Reading a nanobody interface with a Fur family regulator

A leucine near the start of a helix sits in the middle of this binding site, with aromatic and charged side chains around it. It belongs to the target, a Fur family transcriptional regulator from Erysipelotrichaceae. Every structure and binding change described here comes from computer prediction, with no laboratory measurement behind it.

Target sequence: MRKSSKQRDMIMNYMYGACEHVSAEQIFKDLNASGQKISLATVYRNLNILVEMNEIKKIAHSNEGYRYDITCRPHYHLHCIKCDRIVDLEIPYDEELQKMLIAKSGLAISSHSVMAEGVCEKCAGKKK

Starting nanobody: QVQLVESGGGLVQAGGSLRLSCAASRSISSSTIFGWYRQAPGKQRELVADIDPKGDTYYADSVKGRFTIARDNAKNTAYLQMNSLKPEDTAVYYCNALDIDYDGRELWGQGTQVTVSS

Structure prediction before any mutation:
């Protein structure tokens, strides 16, 4: 397992904030525009390490090189008992719950999710 | 089997100029980042500049405004124009080629000495 690095963490945090697939050039430009000092090669080296670690995916683009996609933490969901739709809840991923699951089970748990049961905004909103 | 060959190093007076060249011995991926690094005696190797296939560049603060990196894709060659040289620029300069495709393959040259006399 490779050691953590400040520059690698910086790239990870950028990608979590974007939550979309991005090019290495966009990462380079945005980080340097924000006042970071990171070379092109350093961006690419750390992206390759993150791909090797299975933290991100490298997606071939037919004529423009590569894009990199981070698996965002699962958003929590609501199953609407009225319309049977599944909608996203705007609730941040609970990292403390994730830590507790690992600590209590002793297992290598990579993520968790929550599916709530209830009534979605569309079905409830018509009542006003 | 691809080799990087640096040239253009040497001895120069402070305030002078040198142009380093780094030629790949065979055709290399069009998706290559060329970089110049340097290592002074007793110091760690440091990045001087790099350039991607589209021509985006990055420079270390210590060389901004004095050094210019360029590439000629048809010749598989990178250049470092070094102007307003200072004694602290004295180092072995290394060319680096990083393949940004599938495996991230990286090549290093053997280095060329640059000595700036005061």
């Amino acid at each position: 397992m490779r050691k953590s690095s400040k520059q690698r963490d910086m790239i990870m945090n950028y990608m979590y904030g974007a939550c979309e697939h991005v090019s290495a050039e966009q990462i380079f430009k945005d980080l340097n525009a924000s006042g970071q000092k990171i070379s092109l090669a350093t961006v690419y080296r750390n992206l390759n390490i993150l791909v090797e670690m299975n933290e991100i995916k490298k997606i071939a683009h037919s004529n423009e090189g590569y894009r990199y996609d981070i698996t965002c933490r699962p958003h929590y969901h609501l199953h609407c008992i009225k319309c049977d739709r599944i909608v996203d809840l705007e609730i941040p991923y609970d990292e403390e719950l994730q830590k507790m699951l690992i600590a209590k089970s002793g297992l290598a748990i990579s993520s968790h999710s929550v599916m709530a049961e209830g009534v979605c905004e569309k079905c409830a909103g018509k009542k006003k | 089997q691809v080799q990087l060959v640096e040239s253009g190093g040497g001895l120069v007076q402070a305030g002078g100029s040198l142009r380093l060249s780094c030629a790949a011995s065979r055709s290399i991926s069009s998706s290559t980042i060329f970089g110049w690094y340097r290592q002074a005696p007793g110091k760690q190797r440091e990045l001087v500049a790099d350039i991607d296939p589209k021509g985006d560049t990055y420079y270390a603060d210590s060389v901004k405004g004095r050094f210019t990196i360029a590439r000629d894709n048809a010749k598989n060659t990178a250049y470092l124009q070094m102007n307003s040289l200072k004694p602290e620029d004295t180092a072995v300069y290394y060319c680096n080629a990083l393949d940004i495709d599938y495996d991230g393959r990286e090549l290093w040259g053997q280095g060329t000495q640059v000595t700036v006399s005061s």

Numbering is sequential along each chain. That leucine is target L40, touched initially by binder I33, D50, D52 and D56. All substitutions are in the binder, and each variant is built on and compared with the incumbent, the best design so far.

What does D50P/D56S/D101F/G104N do to the starting design? Predicted binding is much weaker. In CDR2, D50 hydrogen-bonds to target S39 and the backbone of L40 and A41, which proline's side chain cannot do. That loss is a plausible cause, but the variant has several changes and no reliable pose.

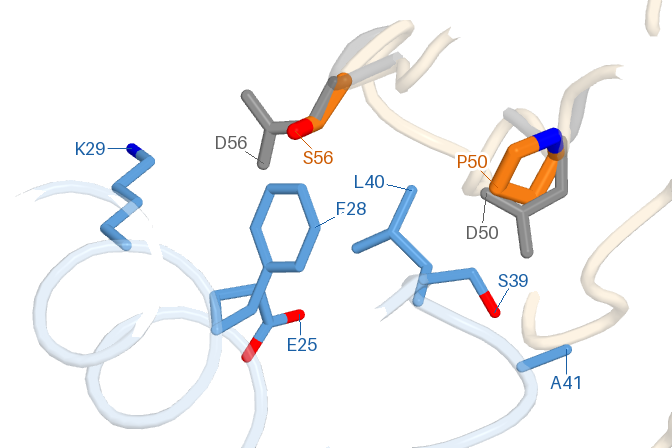
D50P/D56S laid onto the earlier pose near target S39, L40 and A41, with old side chains gray, new ones orange and target residues blue. Throughout, dashed lines are the polar contacts of just the one model drawn; only those that persist from model to model count as bonds in the text.

How does I51F/D101M fare? It is expected to reduce affinity sharply. In the incumbent, I51 in CDR2 only grazes target L40, while D101 in CDR3 rests on target Y66 and bonds through its backbone to target K58. The new pose is uncertain, leaving the cause unclear.

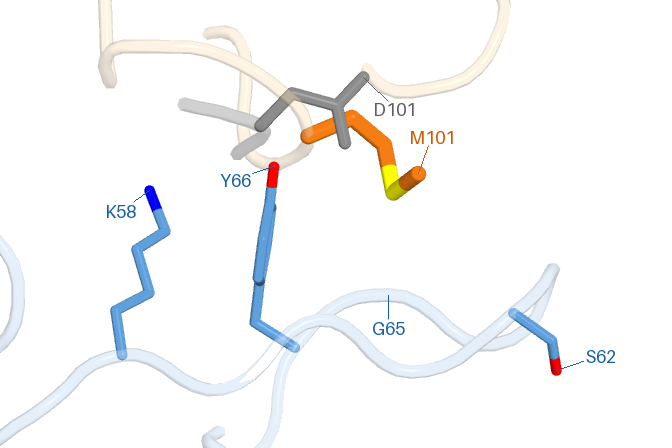
D101M beside target K58 and Y66.

What about I33V/Y58S/G104H/E106R? The predicted effect is strongly negative. Serine removes the binder ring lying on target F28 and K37 to S39, and arginine replaces a salt bridge partner of target R45 with a like charge. Either could matter, though no dependable pose confirms it.

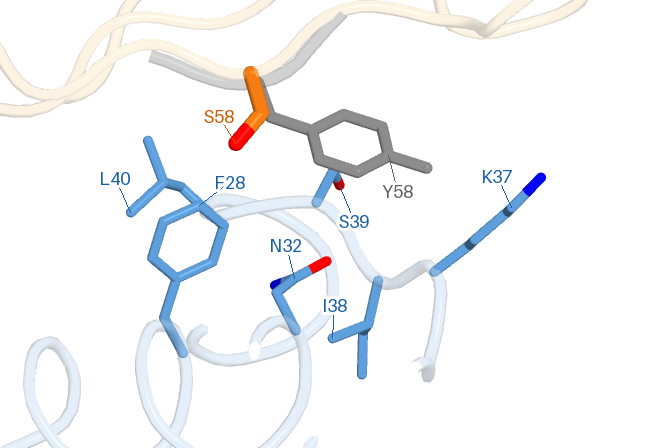
Y58S laid onto the earlier pose near target F28, I38 and S39.

Does T57I/Y102R change anything? It is predicted to be harmful. T57 in CDR2 hardly reaches target F28 and L40, and Y102 in CDR3 bonds to target Y66 through its backbone. These contacts do not explain the loss, and the variant cannot be placed with confidence.

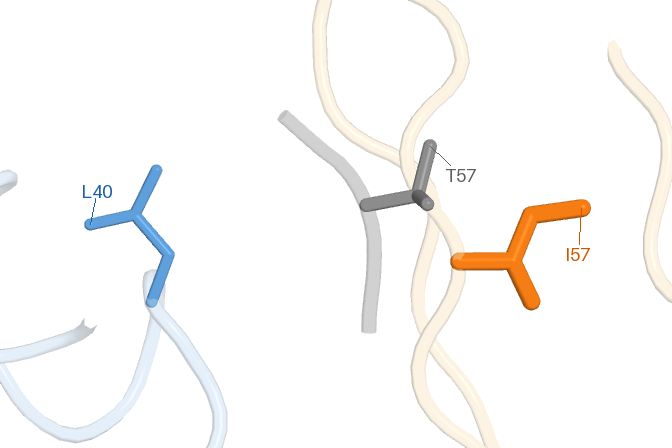
T57I beside target L40.

What follows from D52S/R105N? It is expected to enhance affinity, and becomes the incumbent. D52 in CDR2 holds a negative charge near target E25; serine removes it while still touching L40. Position 105 makes no lasting contact before or after, so relief of repulsion is the likelier explanation, although neither change is tested alone.

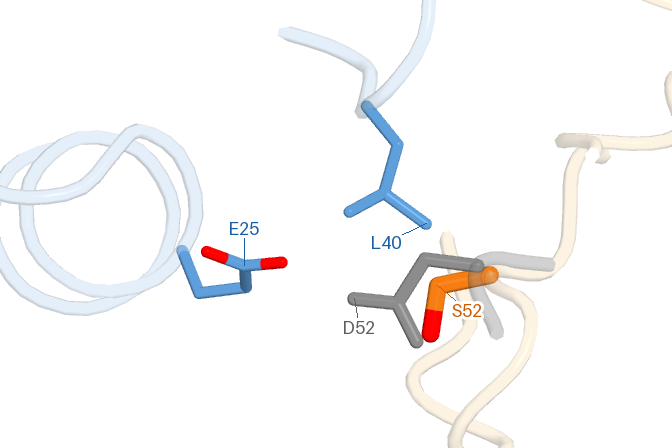
D52S beside target E25 and L40.

And D56L, also in CDR2? This substitution is predicted to be beneficial and is carried forward. The aspartate rests on target L40, whereas leucine reaches E25 and K29 as well. It probably suits the patch by covering the hydrocarbon parts of these side chains and removing another acid near E25.

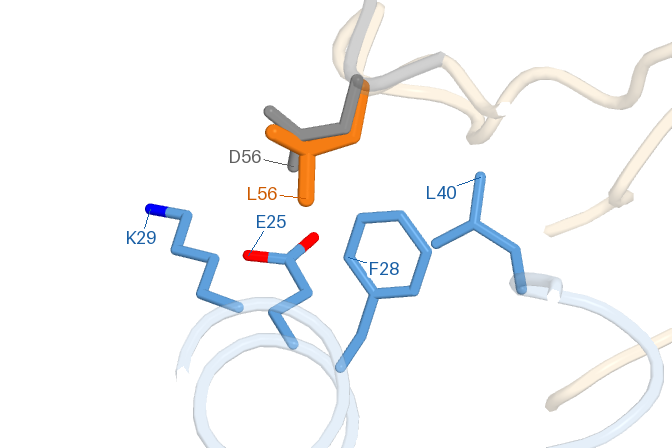
D56L among target E25, F28, K29 and L40.

How does CDR2 respond to S52W/Y58V? Predicted binding falls steeply. Tryptophan may crowd the spot where serine meets target L40, and valine is probably too short to span target F28, N32 and K37 to S39 as tyrosine does. Without a trustworthy pose, both remain guesses.

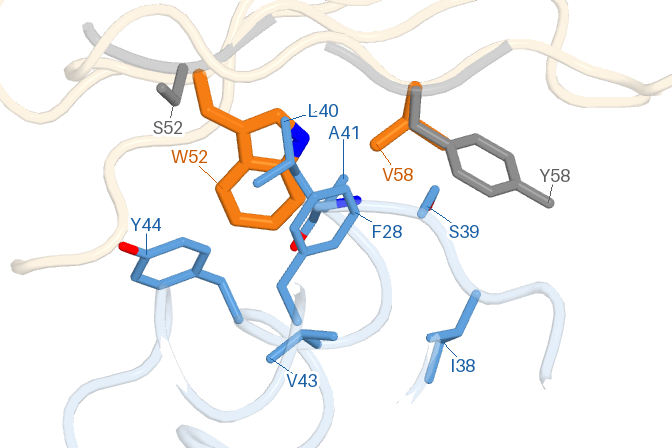
S52W/Y58V laid onto the earlier pose near target F28, S39 and L40.

What happens with I51L/L56F/L98W/I100L? It is predicted to be highly deleterious. In CDR3, L98 lies on target A41 and I100 on Y44. Every replacement is hydrophobic, so shape may be the problem, particularly the larger rings at 56 and 98, but the modelled pose is unreliable.

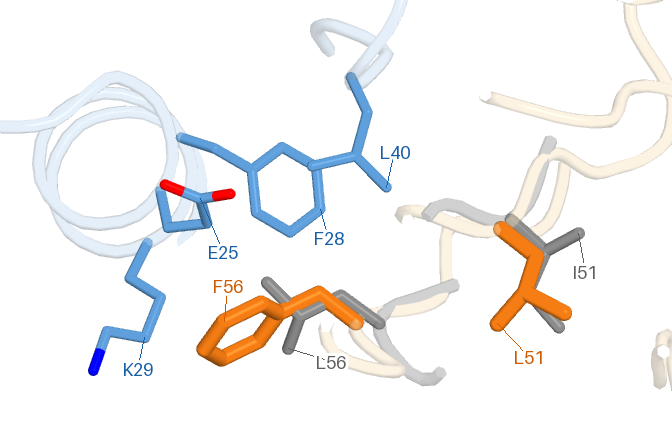
I51L/L56F near target E25, F28, K29 and L40.

Where does D50N/S52R/Y58F/D101N lead? The predicted effect is very negative, and no convincing pose emerges. Binder position 50 loses a charge well suited to the backbone NH groups at a helix start, and a long arginine replaces the serine against target L40. The individual contributions cannot be separated.

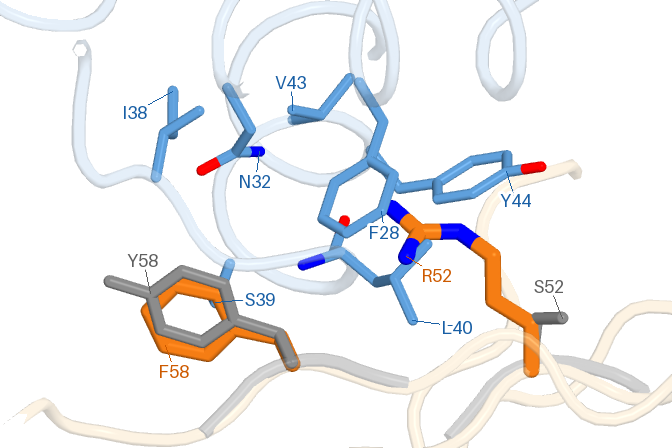
S52R/Y58F laid onto the earlier pose near target F28, S39 and L40.

What is the effect of S52I/I100V? Predicted binding is weaker. V100 keeps the contact with target Y44 and the backbone bond to target K58. I52 adds a contact with E25 and binder L56 gains F28, but binder I33 loses L40, hinting that extra bulk at 52 disturbs the fit around that leucine.

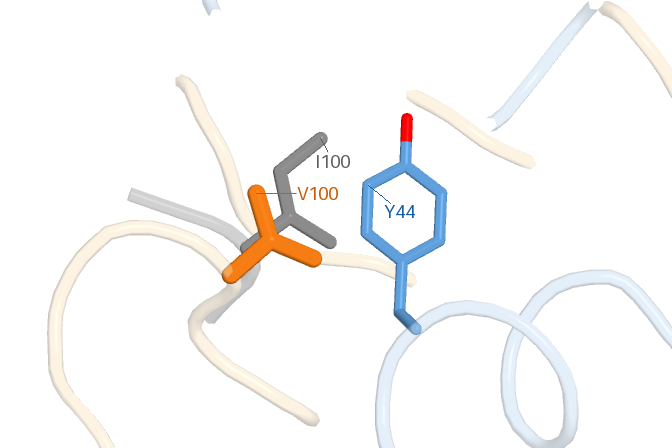
I100V beside target Y44.

How does S30T/K54G/Y58N/I100L compare? It is expected to reduce affinity greatly. Positions 30 and 54 have little contact to lose, and L100 adds target Y66. Binder N58, however, keeps only F28 from the tyrosine's broad footprint, while D50 loses its bond to target S39, L56 leaves L40 and D61 slips from K37. The missing ring may loosen this whole side.

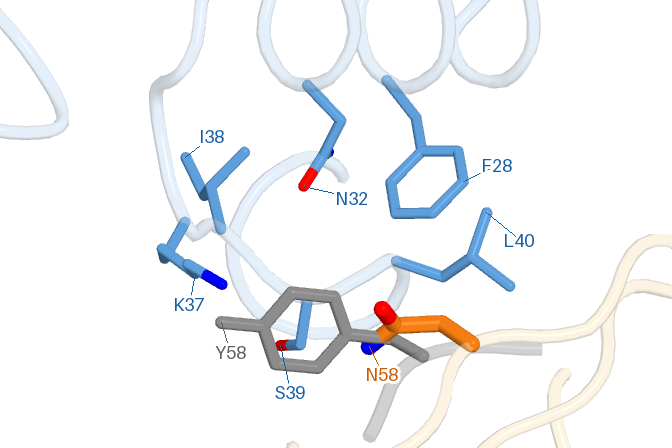
Y58N near target F28, N32, K37, I38 and S39.

What does I33V/D50N/S52D/G104N bring? It is predicted to be very harmful. V33 in CDR1 loses target L40, N50 keeps the bonds to the target backbone but loses S39, and D52 again puts an acid near E25. A new hydrogen bond from binder N104 to target N48 apparently cannot compensate.

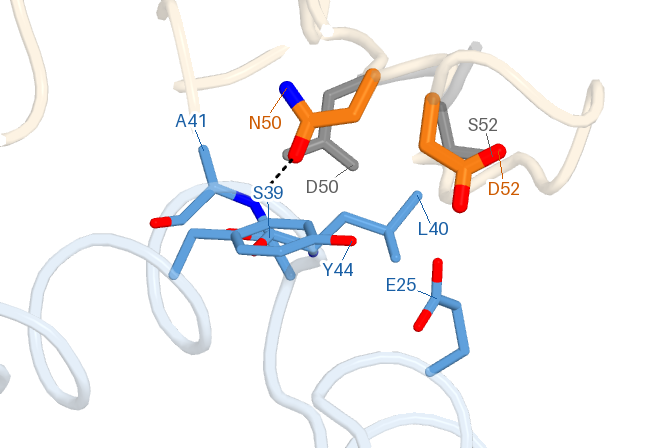
D50N/S52D near target E25, S39, L40 and A41.

What comes of D50K/L56E/T57H/L98D? Predicted binding is far weaker. Lysine cannot accept the hydrogen bonds that D50 does, glutamate brings negative charge toward target E25, and aspartate replaces the leucine on target A41. Each could contribute, but the pose is too uncertain to say.

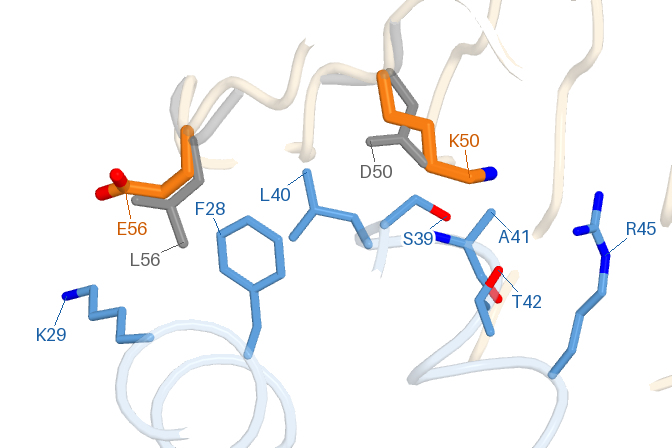
D50K/L56E laid onto the earlier pose near target K29, S39 and L40.

And the pair I33T/D50L? Its predicted effect is heavily negative. Threonine offers less hydrophobic surface to target L40 and Y44, and the leucine side chain cannot hydrogen-bond at the helix start. This exchange of polarities seems a poor match, though the variant has no credible pose.

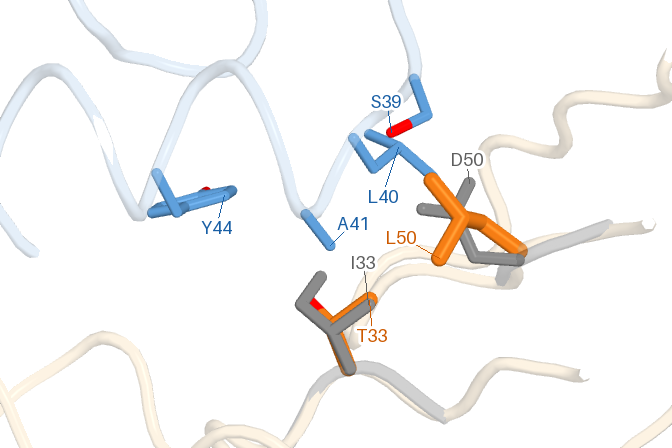
I33T/D50L laid onto the earlier pose near target S39, L40, A41 and Y44.

What does Y58F do alone? It is predicted to be neutral, and the incumbent stays. Phenylalanine touches the same target residues, F28, N32 and K37 to S39, suggesting that the ring does the work and the hydroxyl is dispensable.

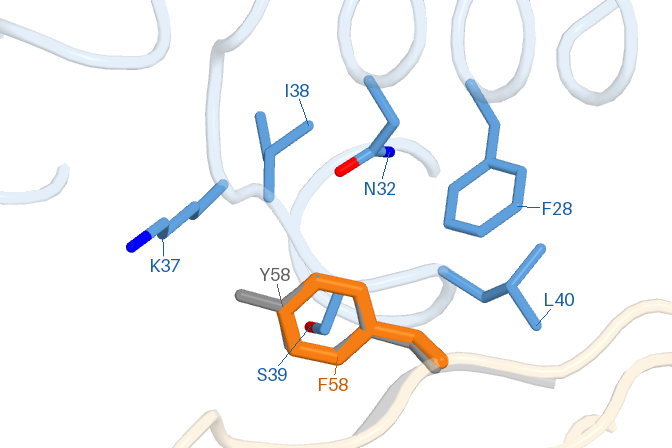
Y58F against target F28, N32, K37, I38 and S39.

How about S52T/D101S? It is expected to reduce affinity substantially. T52 still touches target L40, and S101 makes a backbone bond to target K58. Binder L56 gains F28 and binder Y58 loses N32, but such small shifts do not account for so large a drop.

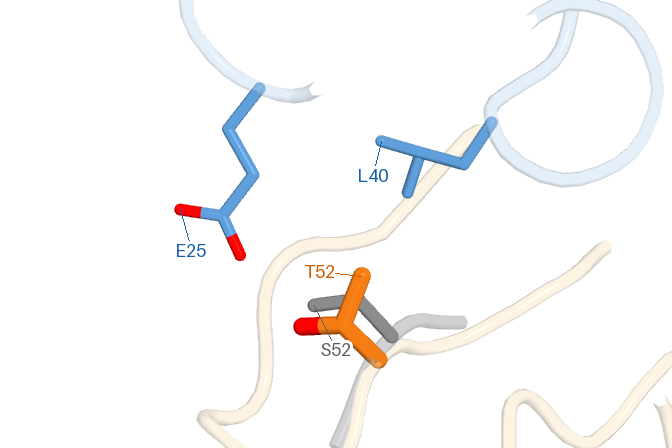
S52T beside target E25 and L40.

What does S31N/T32V/Y58F/D103P produce? It is predicted to be helpful and becomes the incumbent. In CDR1, N31 only brushes target E64 and V32 makes no steady contact; F58 keeps the ring's contacts. P103 settles against target N48, which the aspartate scarcely reached. Elsewhere in CDR3, L98 gains target R45, I100 gains Y66 and D101 hydrogen-bonds to Y66. Proline may steady the loop, but its contribution is not isolated.

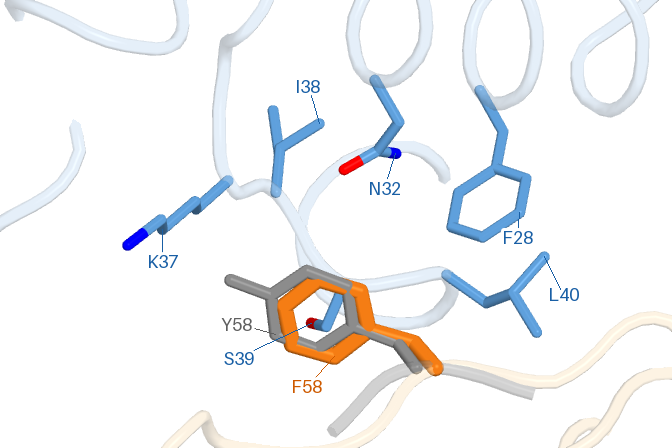
Y58F beside target F28, N32, K37 and S39.

Does I51Y make a difference? It is predicted to be harmless but no improvement, so it is not kept. Both side chains only skim target L40, which probably explains the tolerance.

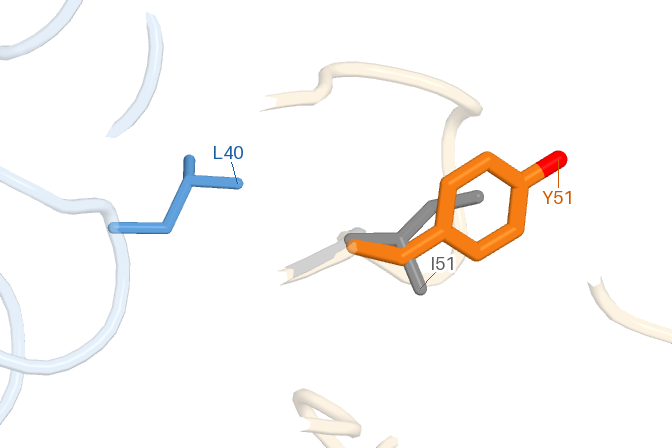
I51Y near target L40.

The best design overall carries S31N/T32V/D52S/D56L/Y58F/D103P/R105N. Its predicted binding is much stronger than that of the starting nanobody, with a confidently modelled interface.

Final sequence: QVQLVESGGGLVQAGGSLRLSCAASRSISSNVIFGWYRQAPGKQRELVADISPKGLTFYADSVKGRFTIARDNAKNTAYLQMNSLKPEDTAVYYCNALDIDYPGNELWGQGTQVTVSS

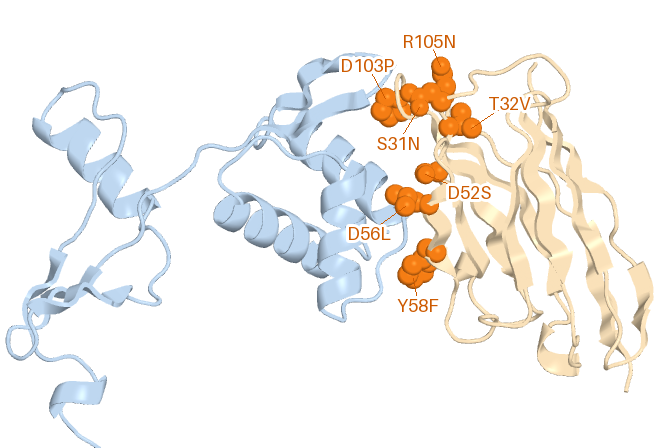
The whole final complex, with the target pale blue, the binder pale orange and side chains that differ from the start as orange spheres.

The predictions favor a binder that surrounds target L40: isoleucine at 33, a small neutral serine at 52 and leucine at 56. They favor aspartate at 50, bonding to target S39 and the helix start, and phenylalanine or tyrosine at 58, spanning target F28 to S39. In CDR3, the best model places L98 and I100 on target A41, Y44 and Y66, with D101 bonding to Y66 and P103 against N48. Binder Y37, N96 and E106 supply polar partners for target R45, and D61 pairs with target K37.

The same predictions argue against acids near target E25, side chains larger than serine at binder 52, loss of the ring at 58, and replacement of I33, D50 or D101. Most of these warnings come from combined substitutions, so they are less certain than the single-substitution evidence for leucine at 56 and for either ring at 58.